# Side-chain preferences at an antibody interface with DsrE

## The starting interface

The starting design is an antibody Fv that rests mainly through its light chain on the sulfur reduction protein DsrE from Alteromonas. All structures and binding effects described here are computed, and none is measured.

Target sequence: MLISISTPTVSVADKQFLIAALEQLSVDVYVVCIGDGVYAPTIESLFFEELTNHLKEESPLNLAFIDGDASARGAKLPKQAMSITSREFAALSAKNTHWVTL

Starting design: VH: EVQLVESGGGLVKPGGSLRLSCAASGFTFSDYYMHWVRQTPEKRLEWVATISNDGDEKYFPDSVKGRFTISRDNAKNSLYLQMNSLRAEDTAVYYCARDRNKGVITDKTIFDVWGQGTTVTVSS VL: DIVMTQTPLSLSVTPGQPASISCKSSQRLILGGYPGFLNWYLQKPGQSPQLLIYYIPFLASGVPDRFSGSGSGTDFTLKISRVEAEDVGVYYCMQTAQEPYTFGGGTKVEIK

Predicted starting complex, target first:
Amino acid sequence: MLISISTPTVSVADKQFLIAALEQLSVDVYVVCIGDGVYAPTIESLFFEELTNHLKEESPLNLAFIDGDASARGAKLPKQAMSITSREFAALSAKNTHWVTL
Amino acid sequence: EVQLVESGGGLVKPGGSLRLSCAASGFTFSDYYMHWVRQTPEKRLEWVATISNDGDEKYFPDSVKGRFTISRDNAKNSLYLQMNSLRAEDTAVYYCARDRNKGVITDKTIFDVWGQGTTVTVSS
Amino acid sequence: DIVMTQTPLSLSVTPGQPASISCKSSQRLILGGYPGFLNWYLQKPGQSPQLLIYYIPFLASGVPDRFSGSGSGTDFTLKISRVEAEDVGVYYCMQTAQEPYTFGGGTKVEIK
Repeated sequence: MLISISTPTVSVADKQFLIAALEQLSVDVYVVCIGDGVYAPTIESLFFEELTNHLKEESPLNLAFIDGDASARGAKLPKQAMSITSREFAALSAKNTHWVTL
Repeated sequence: EVQLVESGGGLVKPGGSLRLSCAASGFTFSDYYMHWVRQTPEKRLEWVATISNDGDEKYFPDSVKGRFTISRDNAKNSLYLQMNSLRAEDTAVYYCARDRNKGVITDKTIFDVWGQGTTVTVSS
Repeated sequence: DIVMTQTPLSLSVTPGQPASISCKSSQRLILGGYPGFLNWYLQKPGQSPQLLIYYIPFLASGVPDRFSGSGSGTDFTLKISRVEAEDVGVYYCMQTAQEPYTFGGGTKVEIK
């Protein structure tokens, strides 16, 4: 499952969706920050920290962001987040059965 | 074209010292974390050292910590490995490697460009 | 230290046939609630290692899509859908979850 975040904040409903999706204990769930969404891990830092603490050890958070979107905005991302290109995001989206945009 | 060229390898007696150099071209050297990786005669690959893009952070495995020092000169596009107290097990081909990370993010251990290597032999 | 175990040690493949290389870690590749990453390198005969795959599934620039990487936790796999003559060499996995960063012992791929 691919989940993209395109806004700098995450609504209560979107937070609930993220928790539910990641609790499926699937390492195939990718959360990708695109566009203004590259600000979300910093602006919503308490939620992202809580999210990693809620996940079981066997279900780590696959967090990624578009390289060009972050550099164009001067955004800073968590140290462990994946820096990917738009081409790599397209390749990731082609491999996933479901894509949800938040 | 992106290129890394190592130099300074040679034959050294145990307990001796060598300084390796790596000349970088074709990219903005000061944006990138840089690494040293060695390949033993048994063809095993071993991470040896990492230096941040500004040179302020340096990382080593315990096997070389205290004996090896990494440095860079961003004005000269050059990376260095000072190797002291050399041992037989330090015998290897030493590669310099560029990290894919441009210092914006945390993926500092993806070696996207490698040099040709320089051979260090530590023998009596 | 995390030990990376590759199997098989060598692989002899008929051209055009698939190949699969396994890389297993001695402990789960997890870092602070985030996955630790696994990269793949290819060393062709007489050459330096080159990046093939990073962050588990992502192909390096110029790598053909007949290569794929997958896996999680302790078990990781590199697949070649159709082996070609230029794929000959030694394949190494590398973990980046925990210092010291460690490589697998290598898998030699040859053409029959």

HC and LC denote the binder's heavy and light chains, and numbering runs sequentially along each chain. CDR-L1 lies across the target's loops, with LC Tyr34 reaching from target Thr52 to Gln80. CDR-L2 covers the target strand from Met82 to Ile84 and the helical residues Glu88 and Leu92. From CDR-H3, HC Arg100 pairs with target Glu88, which also accepts a hydrogen bond from the framework residue LC Tyr54.

## CDR-H3 and the light-chain loops

The first step combines HC D107K with LC L31K. HC Asp107 grazes target Lys79, while LC Leu31 rests against target Gln80. The pair is predicted to be very harmful, and no reliable pose emerges. Added positive charge near target Lys79 may be responsible, although the two substitutions cannot be judged separately.

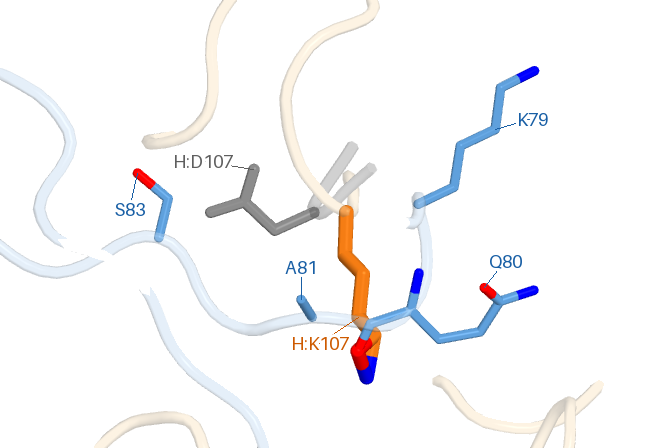
HC D107K, with the old side chain in gray, the new one in orange, and target Lys79, Gln80, Ala81 and Ser83 in blue. The close-ups each come from a single predicted structure, whose polar contacts are dashed; the text goes by what most predictions agree on, which may be fewer bonds.

Again from the starting design, HC V104G is paired with LC P57L. HC Val104 has no lasting target contact, and LC Pro57 only brushes target Tyr30 and Lys95. This step is predicted to be helpful, and both substitutions are carried forward. LC Leu57 packs against target Tyr30, HC Lys108 gains contact with target Gln80, and HC Gly104 stays clear of the target. Leucine's longer nonpolar reach or glycine's flexibility could each contribute.

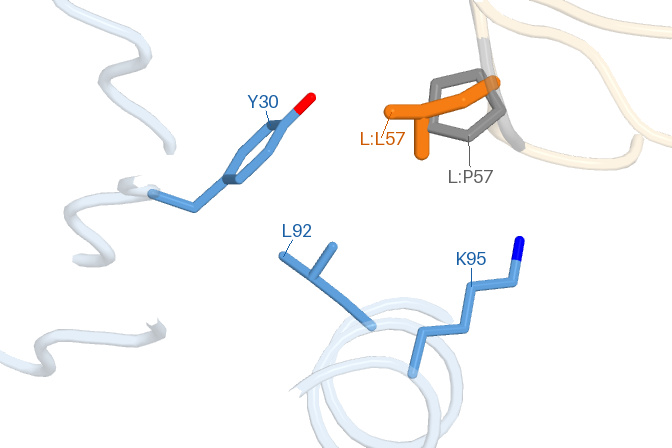
LC P57L beside target Tyr30, Leu92 and Lys95.

LC Y34H changes the ring that lies against target Thr52, Leu61, Leu63 and Gln80. Compared with the best design so far, it is predicted to be very harmful, and the binder can no longer be placed with confidence. The smaller, more polar histidine probably covers the target's leucines poorly.

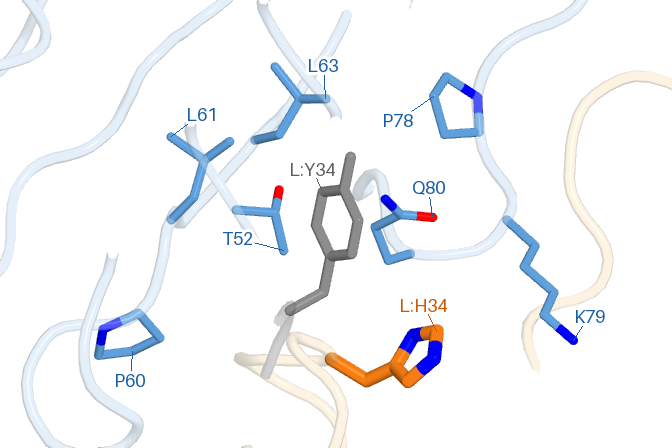
LC Y34H among target residues including Thr52, Leu61, Leu63 and Gln80.

HC K108S shortens a lysine that now touches target Gln80 and hydrogen-bonds to the backbone of target Lys79. Predicted to be helpful, it joins the best design so far. The serine makes no persistent contact, but HC Ile105 and Thr106 gain hydrogen bonds to the target backbone at Leu77 and Pro78, respectively, while CDR-L2 loses some packing on target Tyr30 and Ile84. Removing a positive charge near target Lys79 may let CDR-H3 settle more comfortably.

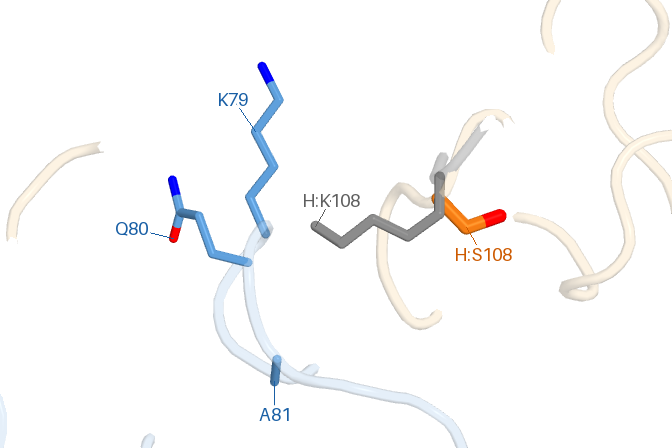
HC K108S beside target Lys79, Gln80 and Ala81.

## The surfaces around target Thr52 and Lys79

LC G33K adds a side chain to a glycine whose backbone hydrogen-bonds to that of target Leu61. The substitution is predicted to be harmful and is set aside. The bond survives, but the lysine leans on target Thr52, which LC Tyr34 no longer packs against, and LC Ile30 loses target Glu57. The lysine appears to compete with the tyrosine for space.

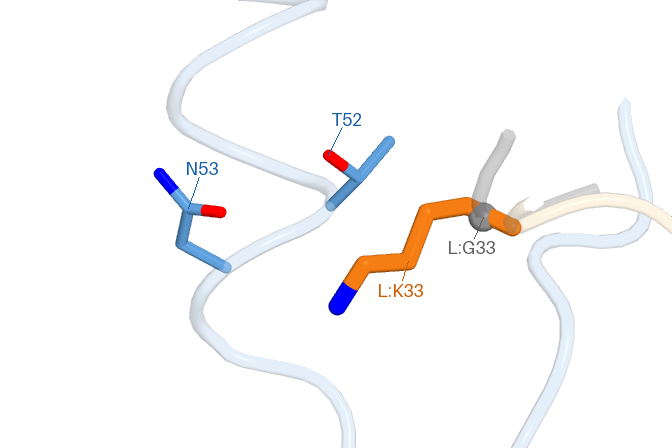
LC G33K near target Thr52 and Asn53.

HC T106K replaces a threonine that sits against target Phe65 and hydrogen-bonds to the backbone of target Pro78 and Lys79. The predicted effect is harmful. Lysine finds no stable partner, and the neighboring HC Ile105 and Asp107 lose contacts, although LC Leu57 regains target Tyr30. A short side chain bearing a hydroxyl seems better suited to this exposed backbone.

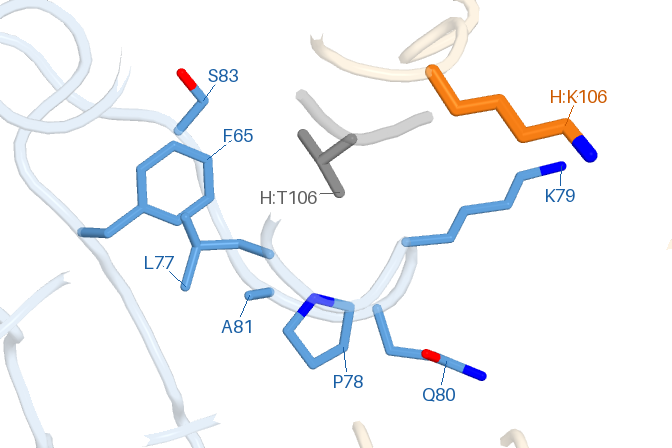
HC T106K with target residues including Phe65, Pro78 and Lys79.

The next step joins HC I105P and LC Y34G. HC Ile105 touches target Phe65 and Ser71 and shares a backbone hydrogen bond with Leu77, while LC Tyr34 now covers target Pro78 as well as its original patch. Together they are predicted to be very harmful. Both new residues only skim the target, and HC Thr106 and LC Gly33 lose their hydrogen bonds. Proline lacks a backbone donor and glycine lacks the packing ring, so either could contribute.

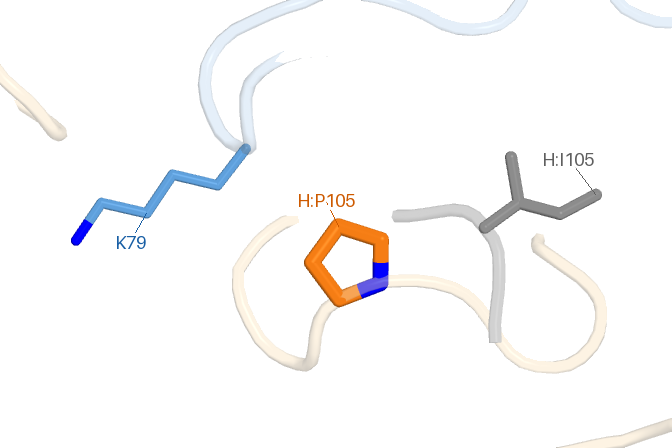
HC I105P near target Lys79, with the old binder laid onto the new pose.

## The target strand and its neighboring loops

LC Y55M alters a tyrosine that lies on target Met82 and Ser83 and hydrogen-bonds to the Ser83 backbone. It is predicted to be harmful relative to the best design so far. Methionine keeps only the Met82 contact, and CDR-H3 loses hydrogen bonds despite some added packing by the light chain. The strand probably favors a residue that offers both a flat surface and a hydroxyl.

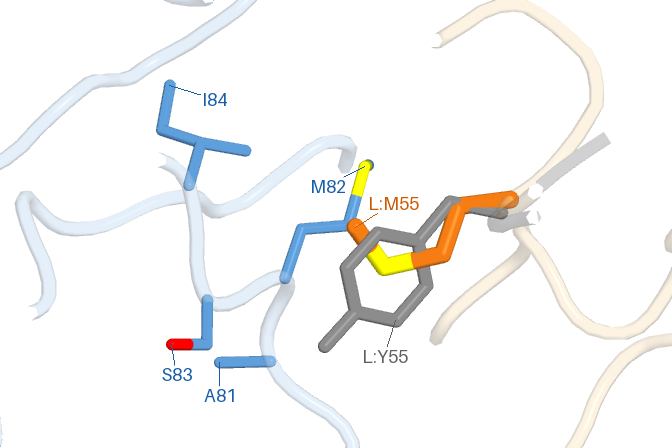
LC Y55M against target Ala81, Met82, Ser83 and Ile84.

LC R28N exchanges an arginine that by now makes only glancing contact with target Glu57 and Glu58. The change is predicted to be harmless but brings no gain and is not kept. Asparagine grazes target Glu57, and nearby CDR-L1 contacts shift. The positive charge seems to add little at this edge, despite the acidic neighbors.

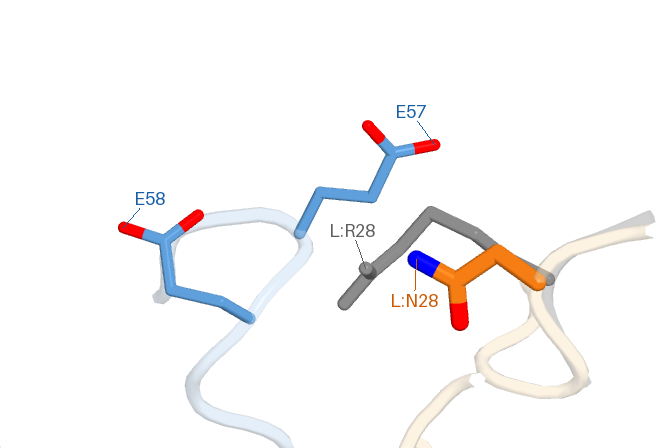
LC R28N near target Glu57 and Glu58.

LC I30V trims an isoleucine resting on target Glu57. It is predicted to be harmless, leaving the best design so far unchanged. Valine lightly touches target Glu57 and Pro60, and HC Ile105 gains target Ala70. The position apparently tolerates a slightly smaller branched side chain.

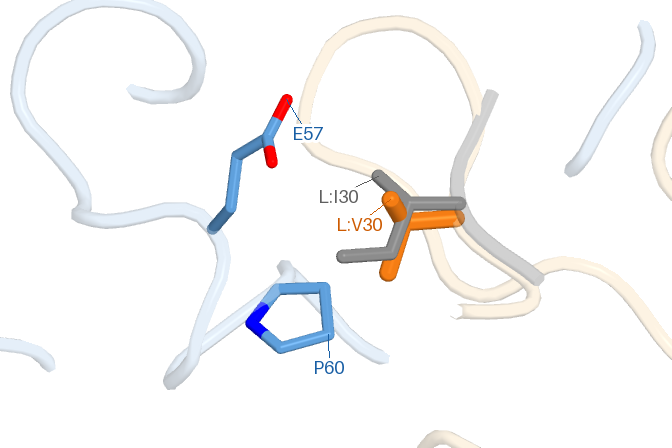
LC I30V near target Glu57 and Pro60.

HC T106L returns to the threonine that engages target Phe65, Pro78 and Lys79. Leucine here is predicted to be harmful. It holds no steady contact, and HC Ile105 loses its bond to target Leu77. Since leucine and lysine both fare worse, extra bulk or the missing hydroxyl is a likelier explanation than charge alone.

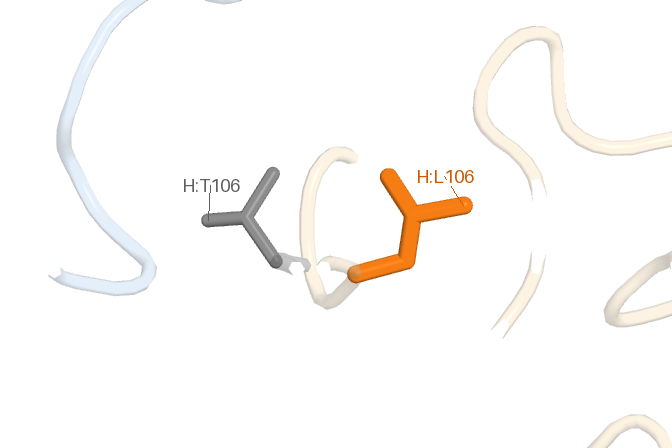
HC T106L, with the old binder laid onto the new pose and no target residue close enough to be drawn.

HC R100Y replaces the arginine that forms a salt bridge with target Glu88 and a hydrogen bond to the backbone of target Ser83. This step is predicted to be harmful. Tyrosine merely brushes target Asp67, Ser83, Thr85 and Glu88. A new hydrogen bond from HC Asn101 to target Ser83 apparently cannot make up for the lost charge pair.

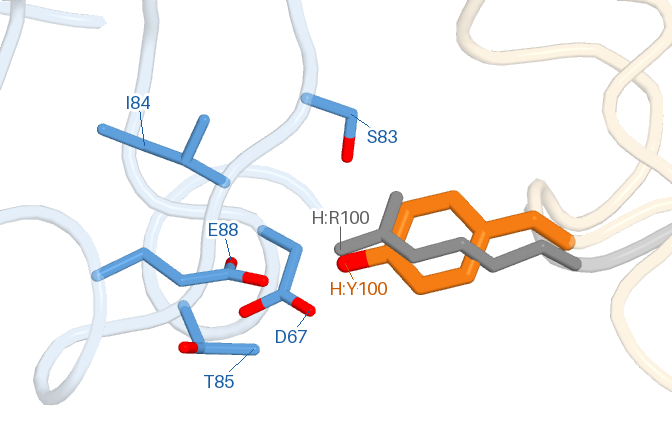
HC R100Y with target Asp67, Ser83, Ile84, Thr85 and Glu88.

## The CDR-L1 backbone and the target helix

LC P35G removes a proline ring that lies against target Pro60, Leu61 and Asn62. The substitution is predicted to be helpful and is carried forward. Glycine forms a backbone hydrogen bond with target Leu61, and LC Arg28, Ile30 and Tyr55 pack against target Glu58, Pro60 and Ile84, respectively. Glycine supplies flexibility and the amide hydrogen that proline lacks, which plausibly outweighs the accompanying loss of CDR-H3 bonds to target Leu77 and Pro78.

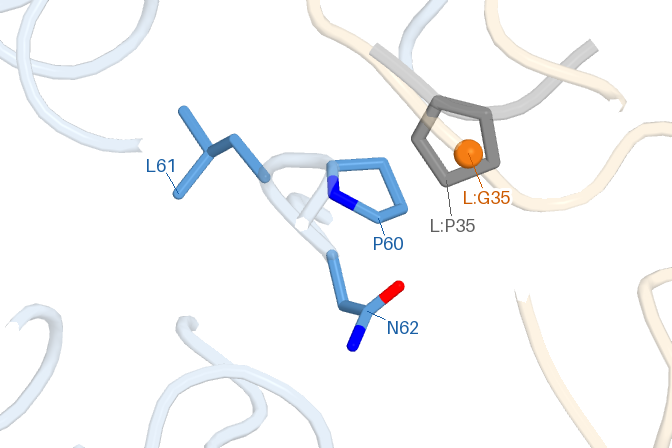
LC P35G beside target Pro60, Leu61 and Asn62.

LC F58H changes the phenylalanine seated on target Ile84, Glu88 and Leu92. It is predicted to be very harmful, with no dependable pose. A polar imidazole is probably a poor match for this largely nonpolar patch between strand and helix.

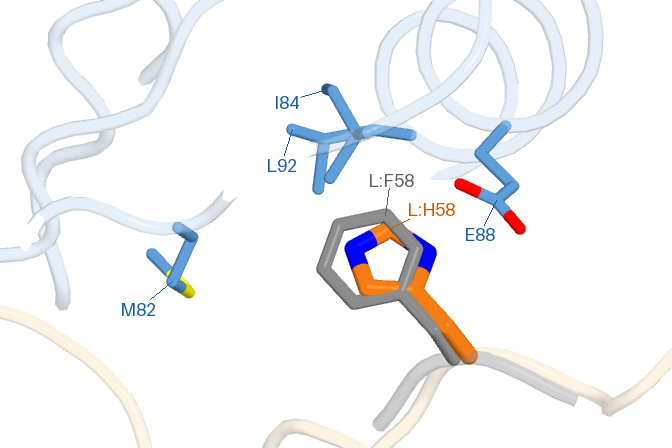
LC F58H with target Met82, Ile84, Glu88 and Leu92.

LC G33V places a branched side chain on the glycine bonded to the backbone of target Leu61. Against the best design so far, it is predicted to be harmful. Valine keeps that bond and touches target Thr52, but LC Tyr34 loses its packing on target Thr52 and Leu61, and LC Gly35 loses its hydrogen bond. As with lysine, crowding of the tyrosine is the likely cause.

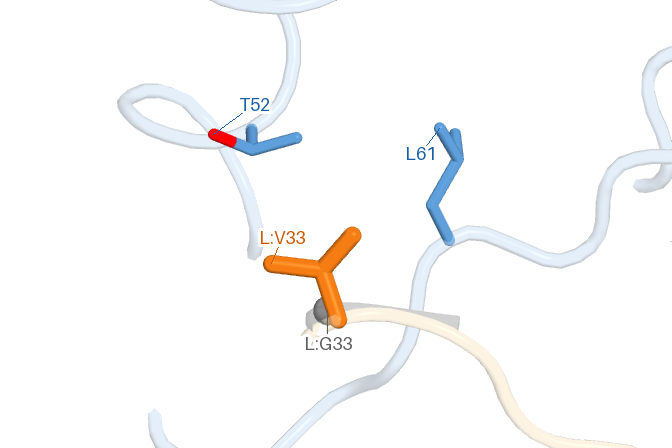
LC G33V beside target Thr52 and Leu61.

## The interface as a whole

The best design overall carries HC V104G and K108S with LC P35G and P57L. It is predicted to be far better than the starting design, and its interface is modelled with moderate confidence.

Final design: VH: EVQLVESGGGLVKPGGSLRLSCAASGFTFSDYYMHWVRQTPEKRLEWVATISNDGDEKYFPDSVKGRFTISRDNAKNSLYLQMNSLRAEDTAVYYCARDRNKGGITDSTIFDVWGQGTTVTVSS VL: DIVMTQTPLSLSVTPGQPASISCKSSQRLILGGYGGFLNWYLQKPGQSPQLLIYYILFLASGVPDRFSGSGSGTDFTLKISRVEAEDVGVYYCMQTAQEPYTFGGGTKVEIK

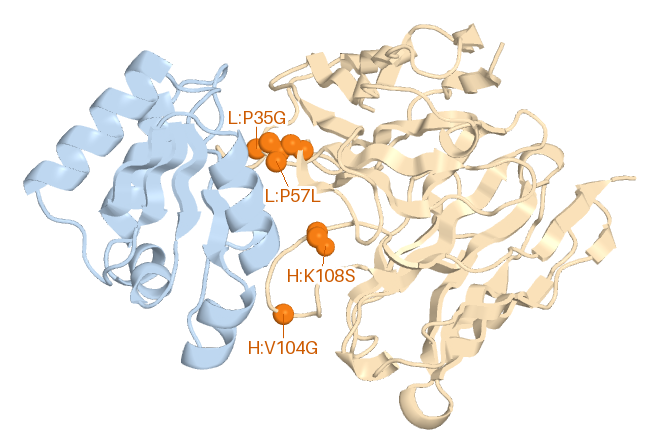
The whole final complex, with the target in pale blue, the binder in pale orange and the side chains that differ from the start as orange spheres.

The predictions favor an aromatic core: LC Tyr34 over target Leu61 and Leu63, LC Tyr55 along the strand at target Ser83, and LC Phe58 against target Ile84 and Leu92. Beside it, they favor arginine at HC 100 to pair with target Glu88, and a compact threonine at HC 106 near target Phe65. Glycines at LC 33 and 35 suit backbone pairing with target Leu61, and a small neutral residue suits HC 108. LC 28 and 30 tolerate the substitutions tried.

The same predictions argue against histidine at LC 34 or 58, methionine at LC 55, side chains that crowd LC Tyr34, larger residues at HC 106, and lysines in the part of CDR-H3 that faces target Lys79.